Changing an antibody Fv against a ketosteroid isomerase-like protein from Propionibacteriales

Target sequence: MTSTPDLHTAAQAFVAEAERMTNQRDVDGIRDVFAEDGHQVAVLDGILIESRGIDEIHSAWRTMCAFMERRAMFVEKSLVAADRTTIVNEWTGTVAGRRSARGIEVWRRGEDGRVVDQRLYGFLDPRPESSPVAGLRMLASHPLTALALARARRNP

Starting Fv, with its heavy (H:) and light (L:) chains each numbered sequentially: VH: EVQLQQPGPVLVKPGASVRMSCKASGYNTDGILINWVKQSHGKSLEWIGIIRLSGSLEKYNQKFKGKATLTVDTSSSTAYMELNSLTSEDSAVYYCTRWRSRLQSFYDEDYWGQGTSVTVSS VL: DVVLTQTPLSLPVNIGDQASISCKSTKSLEDKYGVNSLDWYLQKPGQSPQLLIYLASIRASGVPDRFSGSGSGTDFTLKISRVEAEDLGVYYCFQDKDGPTFGSGTKLEIK

Predicted starting complex, target first:
Amino acid sequence: MTSTPDLHTAAQAFVAEAERMTNQRDVDGIRDVFAEDGHQVAVLDGILIESRGIDEIHSAWRTMCAFMERRAMFVEKSLVAADRTTIVNEWTGTVAGRRSARGIEVWRRGEDGRVVDQRLYGFLDPRPESSPVAGLRMLASHPLTALALARARRNP
Amino acid sequence: EVQLQQPGPVLVKPGASVRMSCKASGYNTDGILINWVKQSHGKSLEWIGIIRLSGSLEKYNQKFKGKATLTVDTSSSTAYMELNSLTSEDSAVYYCTRWRSRLQSFYDEDYWGQGTSVTVSS
Amino acid sequence: DVVLTQTPLSLPVNIGDQASISCKSTKSLEDKYGVNSLDWYLQKPGQSPQLLIYLASIRASGVPDRFSGSGSGTDFTLKISRVEAEDLGVYYCFQDKDGPTFGSGTKLEIK
């Protein structure tokens, strides 16, 4: 596979199958995706979850599939960019039939084509919004960051 | 690399059963999916079913339910297929295969066993 | 079940000829991204099938550029621009979008 259209087509197929696997709770399918020494990092609503090696990745995926089933979470994934080693997709989701979750995934493949590193950044809280309530949440949880942002807005 | 090893030809009597193996070797074999395929002499290929070497997934083509039984021995990374109540229509070459994973769309690695020829003779 | 119908069933050629093989599917193999999950295999005499083309148009590793795949939805074509002796055998299309099925086969043979 050497052409840019072939790379794009293959990346779209990967993202489509990742979406299917997510929505169908394909717990064991993750073992076909990652290298044996693969590494996954997820940052979901500011919480870091790190898995090293296929057994930890499989265990974390089993837990996530159970969560998604209990919360009736369903996703739609869209390819953003790809090259020979990297695939980037966005996703959106519904949780309990309402409020959109969203995020981005970066997948890096090794020489044998299996994923050696995957980064997930996402929000499962369906209310990321620019509102006074969101500002109060930020101030309560990250007061120094909120103050720094306020100071930056006043004195650019 | 994954390799799939199948036994050589077998001759069996009508009405008997036959159990054939597919031994997977190579890297990361526990989670792979093994498909079984029938090819009657001079004809196309028919999918029989699929089984994961961990034993966690097992599906059959409706046509082969009751005829074929798929099992695994996880300790030896070996998939098995048993065909029961053999008739002359069961004479065929039977392949085990790990065809390209849909989740690994950049992979073009396709692994087929050499096939086991089953001849059912009166 | 998705049925894959190949034409012709037998394709006699001379070495150096162009060959064209058609595969028609009873259901669309195209997903929401426009990706078509149709593969092509060659089975040489006495051998297991070997992958030639996947996702309708992508050549597998080691497959010469004289092989090309095209098509979308329900209609797909495999072309060989200049047939060589090593290309003889039976060609099958294959899909696994909705339960795995193989086409009826096209035997490429010398006139």
């Amino acid at each position: 596979m050497t052409s840019t259209p072939d790379l794009h087509t293959a990346a779209q197929a990967f993202v489509a199958e990742a979406e299917r696997m997510t929505n169908q709770r394909d717990v064991d399918g993750i073992r076909d995706v990652f290298a044996e020494d693969g590494h996954q990092v997820a940052v979901l609503d500011g919480i870091l979850i790190e898995s090293r090696g296929i057994d930890e990745i499989h265990s974390a995926w089993r837990t996530m599939c159970a969560f998604m089933e209990r919360r009736a979470m369903f996703v739609e994934k869209s390819l953003v960019a790809a090259d020979r080693t990297t695939i980037v997709n966005e996703w959106t989701g519904t949780v309990a039939g309402r409020r959109s979750a969203r995020g981005i995934e970066v997948w890096r493949r090794g020489e044998d084509g299996r994923v050696v590193d995957q980064r997930l950044y996402g929000f499962l809280d369906p209310r990321p919004e620019s509102s006074p309530v969101a500002g109060l949440r930020m101030l309560a949880s990250h007061p120094l960051t909120a103050l720094a942002l306020a100071r930056a807005r006043r004195n650019p | 690399e994954v390799q799939l090893q199948q036994p050589g030809p077998v001759l069996v009597k009508p009405g008997a059963s036959v159990r054939m193996s597919c031994k997977a070797s190579g890297y990361n074999t526990d989670g792979i999916l093994i498909n079984w395929v029938k090819q009657s002499h001079g004809k196309s290929l028919e999918w029989i079913g699929i089984i994961r070497l961990s034993g966690s997934l097992e599906k059959y083509n409706q046509k082969f339910k009751g005829k074929a039984t798929l099992t695994v021995d996880t300790s030896s990374s070996t998939a098995y297929m048993e065909l029961n109540s053999l008739t002359s229509e069961d004479s065929a070459v039977y392949y085990c295969t790990r065809w390209r994973s849909r989740l690994q769309s950049f992979y073009d690695e396709d692994y087929w066993g050499q096939g086991t020829s089953v001849t059912v003779s009166s | 079940d998705v049925v894959l119908t190949q034409t012709p069933l037998s394709l006699p050629v001379n070495i150096g000829d162009q060959a064209s093989i058609s595969c028609k599917s009873t259901k669309s193999l195209e997903d929401k991204y426009g990706v078509n999950s149709l593969d092509w295999y060659l089975q040489k005499p006495g051998q297991s099938p070997q992958l030639l083309i996947y996702l309708a148009s992508i050549r597998a590793s080691g497959v010469p550029d004289r092989f090309s795949g095209s098509g979308s939805g329900t209609d797909f074509t495999l072309k060989i621009s200049r047939v060589e002796a090593e290309d003889l055998g039976v060609y099958y299309c294959f899909q696994d979008k909705d339960g795995p099925t193989f086409g009826s086969g096209t035997k490429l043979e010398i006139k």

All structures and binding outcomes here are computational predictions, and none has been measured.

Candidate 1. Does changing L:isoleucine 58 to tyrosine give better predicted affinity than the starting design has? Result: No, far poorer. In the parent, this CDR-L2 isoleucine rests against Asp6 and Thr9 on a target helix. With tyrosine, the complex cannot be modelled reliably, so the new contacts are unknown. A long aromatic side chain may be too bulky here. The starting design remains the parent.

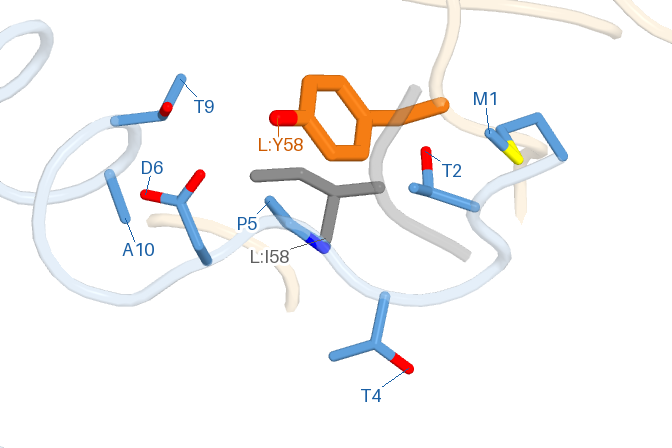
L:isoleucine 58 to tyrosine near target Asp6, Thr9 and Ala10, with the old side chain gray, the new one orange and target residues blue. The close-ups each come from a single predicted structure, whose polar contacts are dashed; the text goes by what most predictions agree on, which may be fewer bonds.

Candidate 2. What is the predicted verdict on H:tyrosine 27 to serine? Result: Neutral. Neither residue makes a consistent contact with the target from this CDR-H1 position, which probably explains why the ring can go at no clear cost. The parent stays.

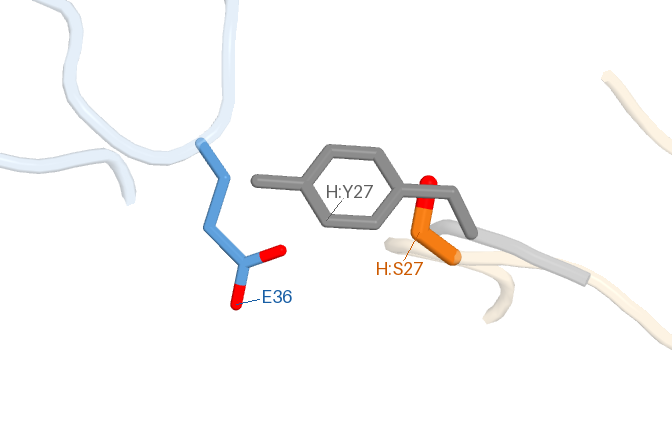
H:tyrosine 27 to serine, shown with target Glu36.

Candidate 3. What does H:serine 101 to aspartate do to predicted affinity? Result: It reduces it sharply. The serine, in CDR-H3, only grazes target Asp32, and the variant has no dependable binding pose. A likely cause is repulsion between the new carboxylate and that of Asp32. The change is dropped.

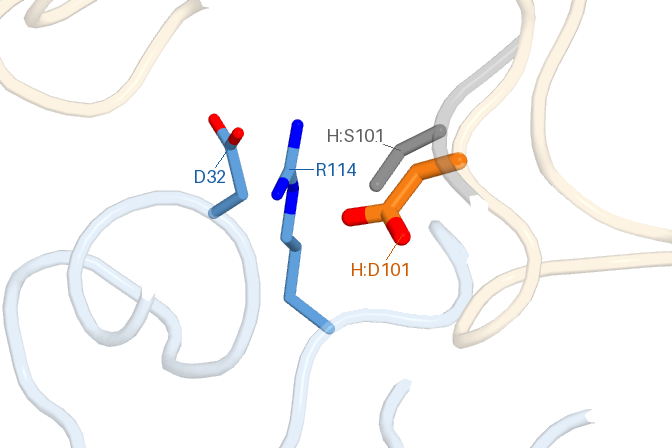
H:serine 101 to aspartate, with target Asp32 and Arg114.

Candidate 4. True or false: with H:serine 56 to arginine, the binder is predicted to bind less well than the parent. Result: True. This CDR-H2 serine lies at the edge of contact with target Asp28. Arginine might seem a natural partner for that acid, but no trustworthy pose emerges. Its length may be hard to accommodate, although the contacts cannot settle this. Serine is retained.

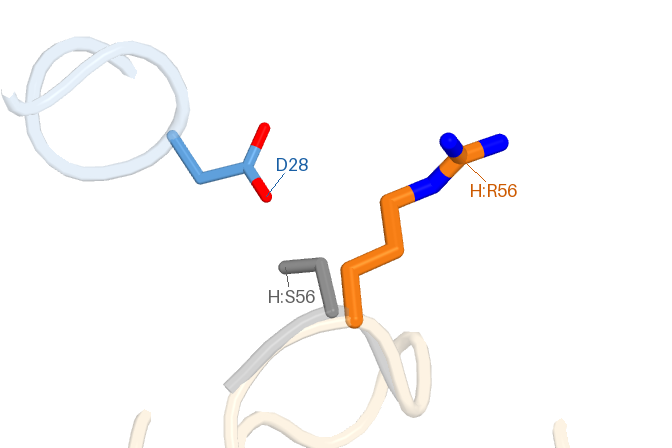
H:serine 56 to arginine near target Asp28, with the variant laid onto the parent's pose.

Candidate 5. Is the H:arginine 52 to tryptophan variant a weaker or stronger partner in the predictions? Result: Weaker, it appears. The CDR-H2 arginine lightly contacts target Asp28 and Asp32, whereas tryptophan lies against target Arg31 and Asp32. The added packing apparently fails to make up for losing a positive charge beside an acidic patch. The parent is unchanged.

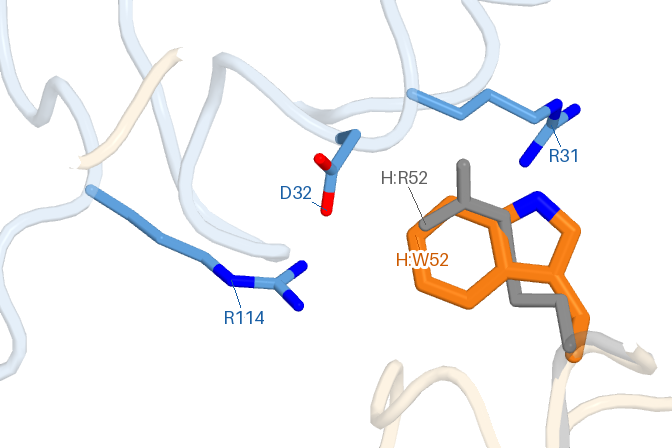
H:arginine 52 to tryptophan with target Arg31, Asp32 and Arg114, the old binder laid onto the new pose.

Candidate 6. Does H:serine 105 to alanine give better predicted affinity than the parent has? Result: Yes, better affinity. In CDR-H3, the serine only skims target Ala10 and Ala13, while alanine settles against Ala10. A methyl group probably suits this nonpolar helix face better than a hydroxyl does. Polar contacts also appear elsewhere: H:Asn28 hydrogen-bonds to the backbone of target Arg31, H:Ser54 hydrogen-bonds to target Asp28, and H:Arg98 forms a salt bridge with target Asp32. The benefit may therefore include a better overall fit. This candidate becomes the parent.

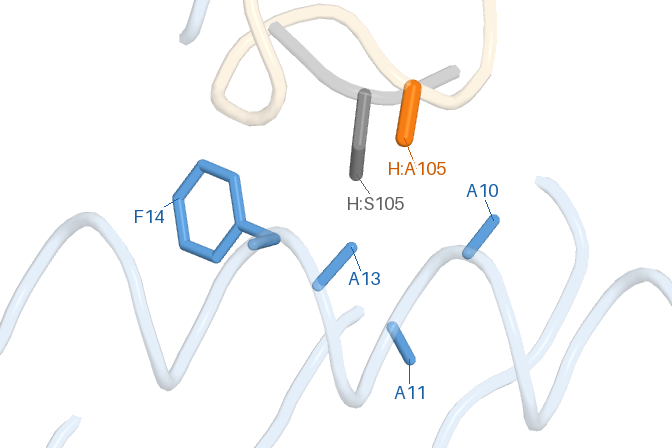
H:serine 105 to alanine, with target Ala10, Ala13 and Phe14.

Candidate 7. What is the predicted verdict on H:asparagine 28 to glycine? Result: Detrimental. The CDR-H1 asparagine's hydrogen bond to the backbone of target Arg31 gives way to a faint contact with target Glu36. H:Ser54 also loses its bond to target Asp28, and H:Phe106 leaves target Met1. H:Arg102 gains a salt bridge with target Glu17, but this seems insufficient compensation. Glycine probably both removes an anchor and loosens the loop. Asparagine stays.

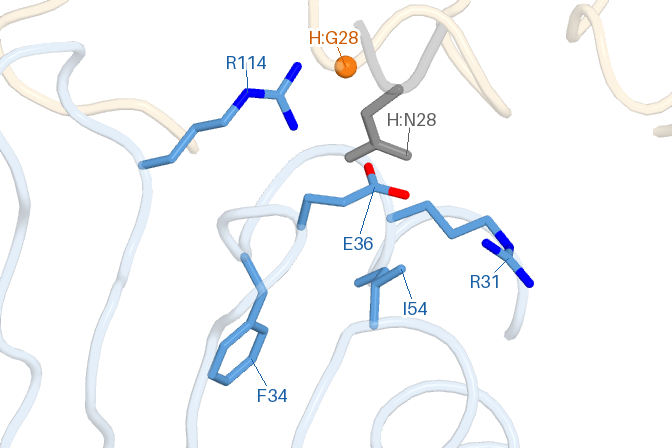
H:asparagine 28 to glycine, with target Arg31, Glu36 and Arg114.

Candidate 8. What does L:tyrosine 33 to histidine do to predicted affinity? Result: It raises it. The CDR-L1 tyrosine leans on target Ala16 and hydrogen-bonds to target Glu19 and the backbone of target Lys77. Histidine keeps the Ala16 contact and forms a backbone hydrogen bond to target Gln12, while the tyrosine's bonds are absent from this model. The smaller ring may let the loop sit closer to the helix, though the contacts alone do not clearly explain the gain. The change joins H:Ala105 in the new parent.

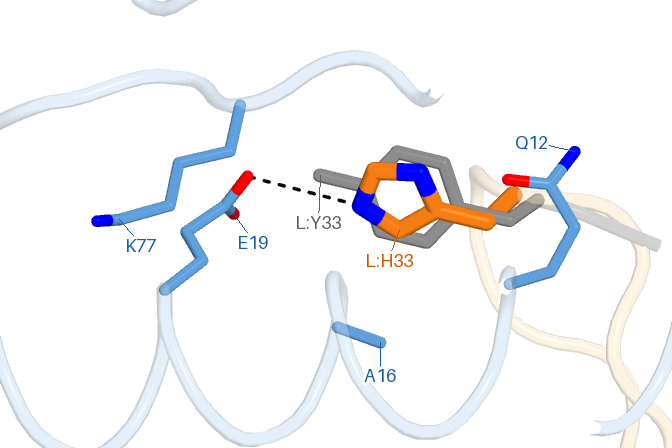
L:tyrosine 33 to histidine, with target Gln12, Ala16, Glu19 and Lys77.

Candidate 9. True or false: with H:arginine 102 to phenylalanine, the binder is expected to bind less well than the parent. Result: True. The CDR-H3 arginine lies along target Ala13 and Glu17, and phenylalanine keeps only the Glu17 contact. A flexible, positive side chain plausibly suits a neighboring glutamate better than a rigid, uncharged ring does. The change is discarded.

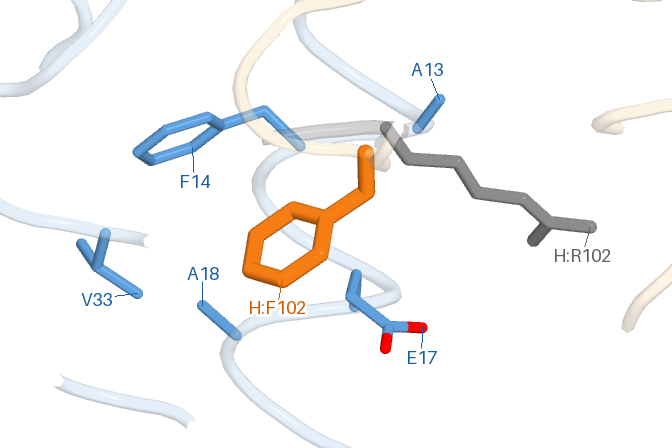
H:arginine 102 to phenylalanine, with target Ala13, Phe14 and Glu17.

Candidate 10. Is the H:serine 101 to asparagine variant a weaker or stronger partner in the predictions? Result: Apparently neither. Where serine just brushes target Asp32, asparagine hydrogen-bonds to both its backbone and its side chain. These bonds may merely replace ones otherwise made with water. Since asparagine is about the size of aspartate, the outcome also suggests that charge caused the loss in candidate 3. The parent keeps serine.

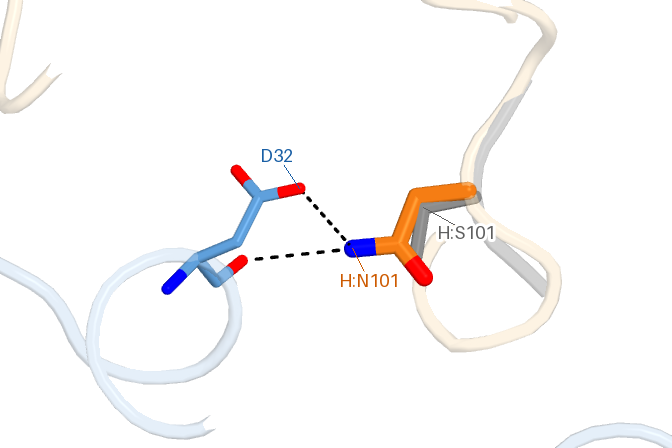
H:serine 101 to asparagine beside target Asp32.

Candidate 11. Does H:glutamine 104 to serine give better predicted affinity than the parent has? Result: No, about equal affinity. The CDR-H3 glutamine hydrogen-bonds to the backbone of target Asp32, whereas serine makes no lasting contact. H:Phe106 also slips away from target Leu7. Neither loss has a clear cost, which suggests that these contacts contribute little here. Glutamine remains.

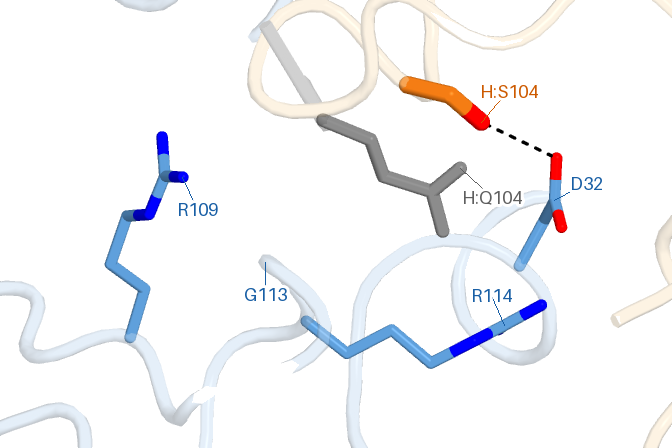
H:glutamine 104 to serine, with target Asp32, Arg109 and Arg114.

Candidate 12. What is the predicted verdict on L:isoleucine 58 to valine? Result: Detrimental. In the current parent, isoleucine covers target Asp6, Thr9 and Ala10. Valine, one carbon smaller, no longer reaches Ala10. Taken with the tyrosine of candidate 1, this suggests a site sensitive to size in both directions. Isoleucine is kept.

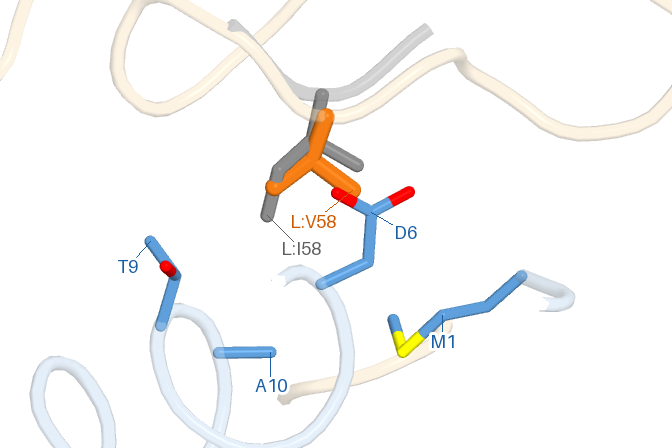
L:isoleucine 58 to valine, with target Asp6, Thr9 and Ala10.

Candidate 13. What does L:tyrosine 54 to tryptophan do to predicted affinity? Result: It raises it. This framework tyrosine, just before CDR-L2, has no regular contact with the target, and tryptophan only just reaches target Ala10. More happens elsewhere. H:Leu103 gains packing against target Asp32 and a backbone hydrogen bond to target Arg109, and H:Asn28 trades its bond with target Arg31 for a backbone hydrogen bond to target Arg114. Meanwhile, H:Arg102 loses its packing against target Glu17, as does L:Leu55 against target Ala13. The larger ring probably acts indirectly, by adjusting how the loops sit. This candidate becomes the parent.

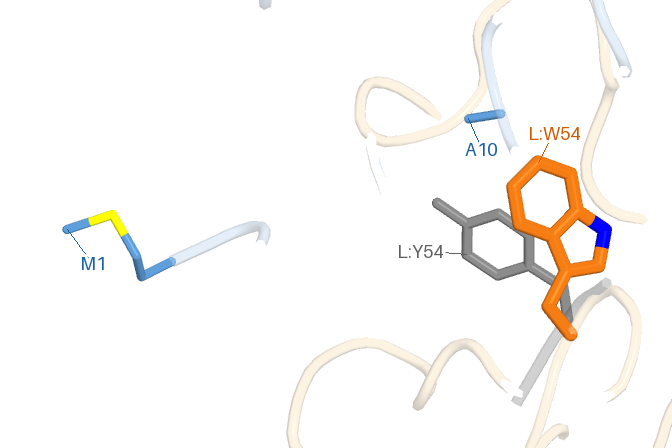
L:tyrosine 54 to tryptophan, with target Met1 and Ala10.

Candidate 14. True or false: with H:tyrosine 107 to lysine, the binder is predicted to bind less well than the parent. Result: True. The CDR-H3 tyrosine spreads across target Arg109, Glu111, Asp112 and Gly113 and hydrogen-bonds to the backbone of target Arg84. Lysine keeps only a marginal contact with Asp112. H:Leu103 shifts from target Met21 and Asp32 toward Ala18, H:Asn28 reverts from target Arg114 to Arg31, and H:Arg102 regains target Glu17. Despite the nearby acids, a positive charge seems a poor substitute for a broad ring and its hydroxyl. The change is not kept.

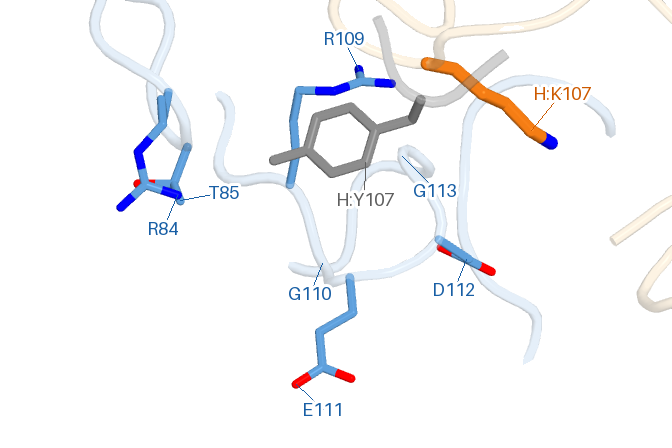
H:tyrosine 107 to lysine, with target Arg84, Arg109, Glu111, Asp112 and Gly113.

The best design is candidate 13, which combines H:serine 105 to alanine, L:tyrosine 33 to histidine and L:tyrosine 54 to tryptophan. It is predicted to bind far better than the starting design, and its interface is modelled with confidence.

Final sequence: VH: EVQLQQPGPVLVKPGASVRMSCKASGYNTDGILINWVKQSHGKSLEWIGIIRLSGSLEKYNQKFKGKATLTVDTSSSTAYMELNSLTSEDSAVYYCTRWRSRLQAFYDEDYWGQGTSVTVSS VL: DVVLTQTPLSLPVNIGDQASISCKSTKSLEDKHGVNSLDWYLQKPGQSPQLLIWLASIRASGVPDRFSGSGSGTDFTLKISRVEAEDLGVYYCFQDKDGPTFGSGTKLEIK

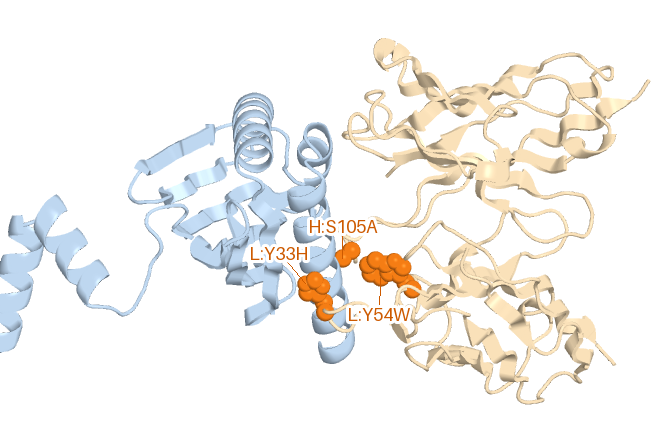
The whole final complex, with the target pale blue, the binder pale orange and the side chains that differ from the start as orange spheres.

Along the target helix from Asp6 to Glu19, the predictions favor closely sized side chains: alanine at H:105, isoleucine at L:58 and histidine at L:33. In the final model, that histidine bonds to target Glu19 and the Lys77 backbone as well as to Gln12. They also favor the flexible, positive H:Arg102 near this helix and the large L:Trp54 at the interface's edge. The hydrophobic H:Leu103 and H:Phe106 pack extensively against the target, and L:Lys32 pairs with target Glu19, though none of these was varied.

Around target Asp26, Asp28 and Asp32, the models favor positive or small polar partners. H:Arg52 and H:Arg98 form salt bridges, and H:Ser54 and H:Ser56 supply hydrogen bonds. The target stretch from Arg109 to Arg114 is well served by the aromatic H:Tyr107 and by H:Asn28. H:27 and H:104 tolerate serine, and H:101 tolerates asparagine.

The predictions argue against a negative charge at H:101, tyrosine or valine at L:58, arginine at H:56, glycine at H:28, aromatic replacements for H:Arg52 or H:Arg102, and lysine at H:107. Overall, they favor side chains that fit the local shape and charge, and an added hydrogen bond alone is no assurance of improvement.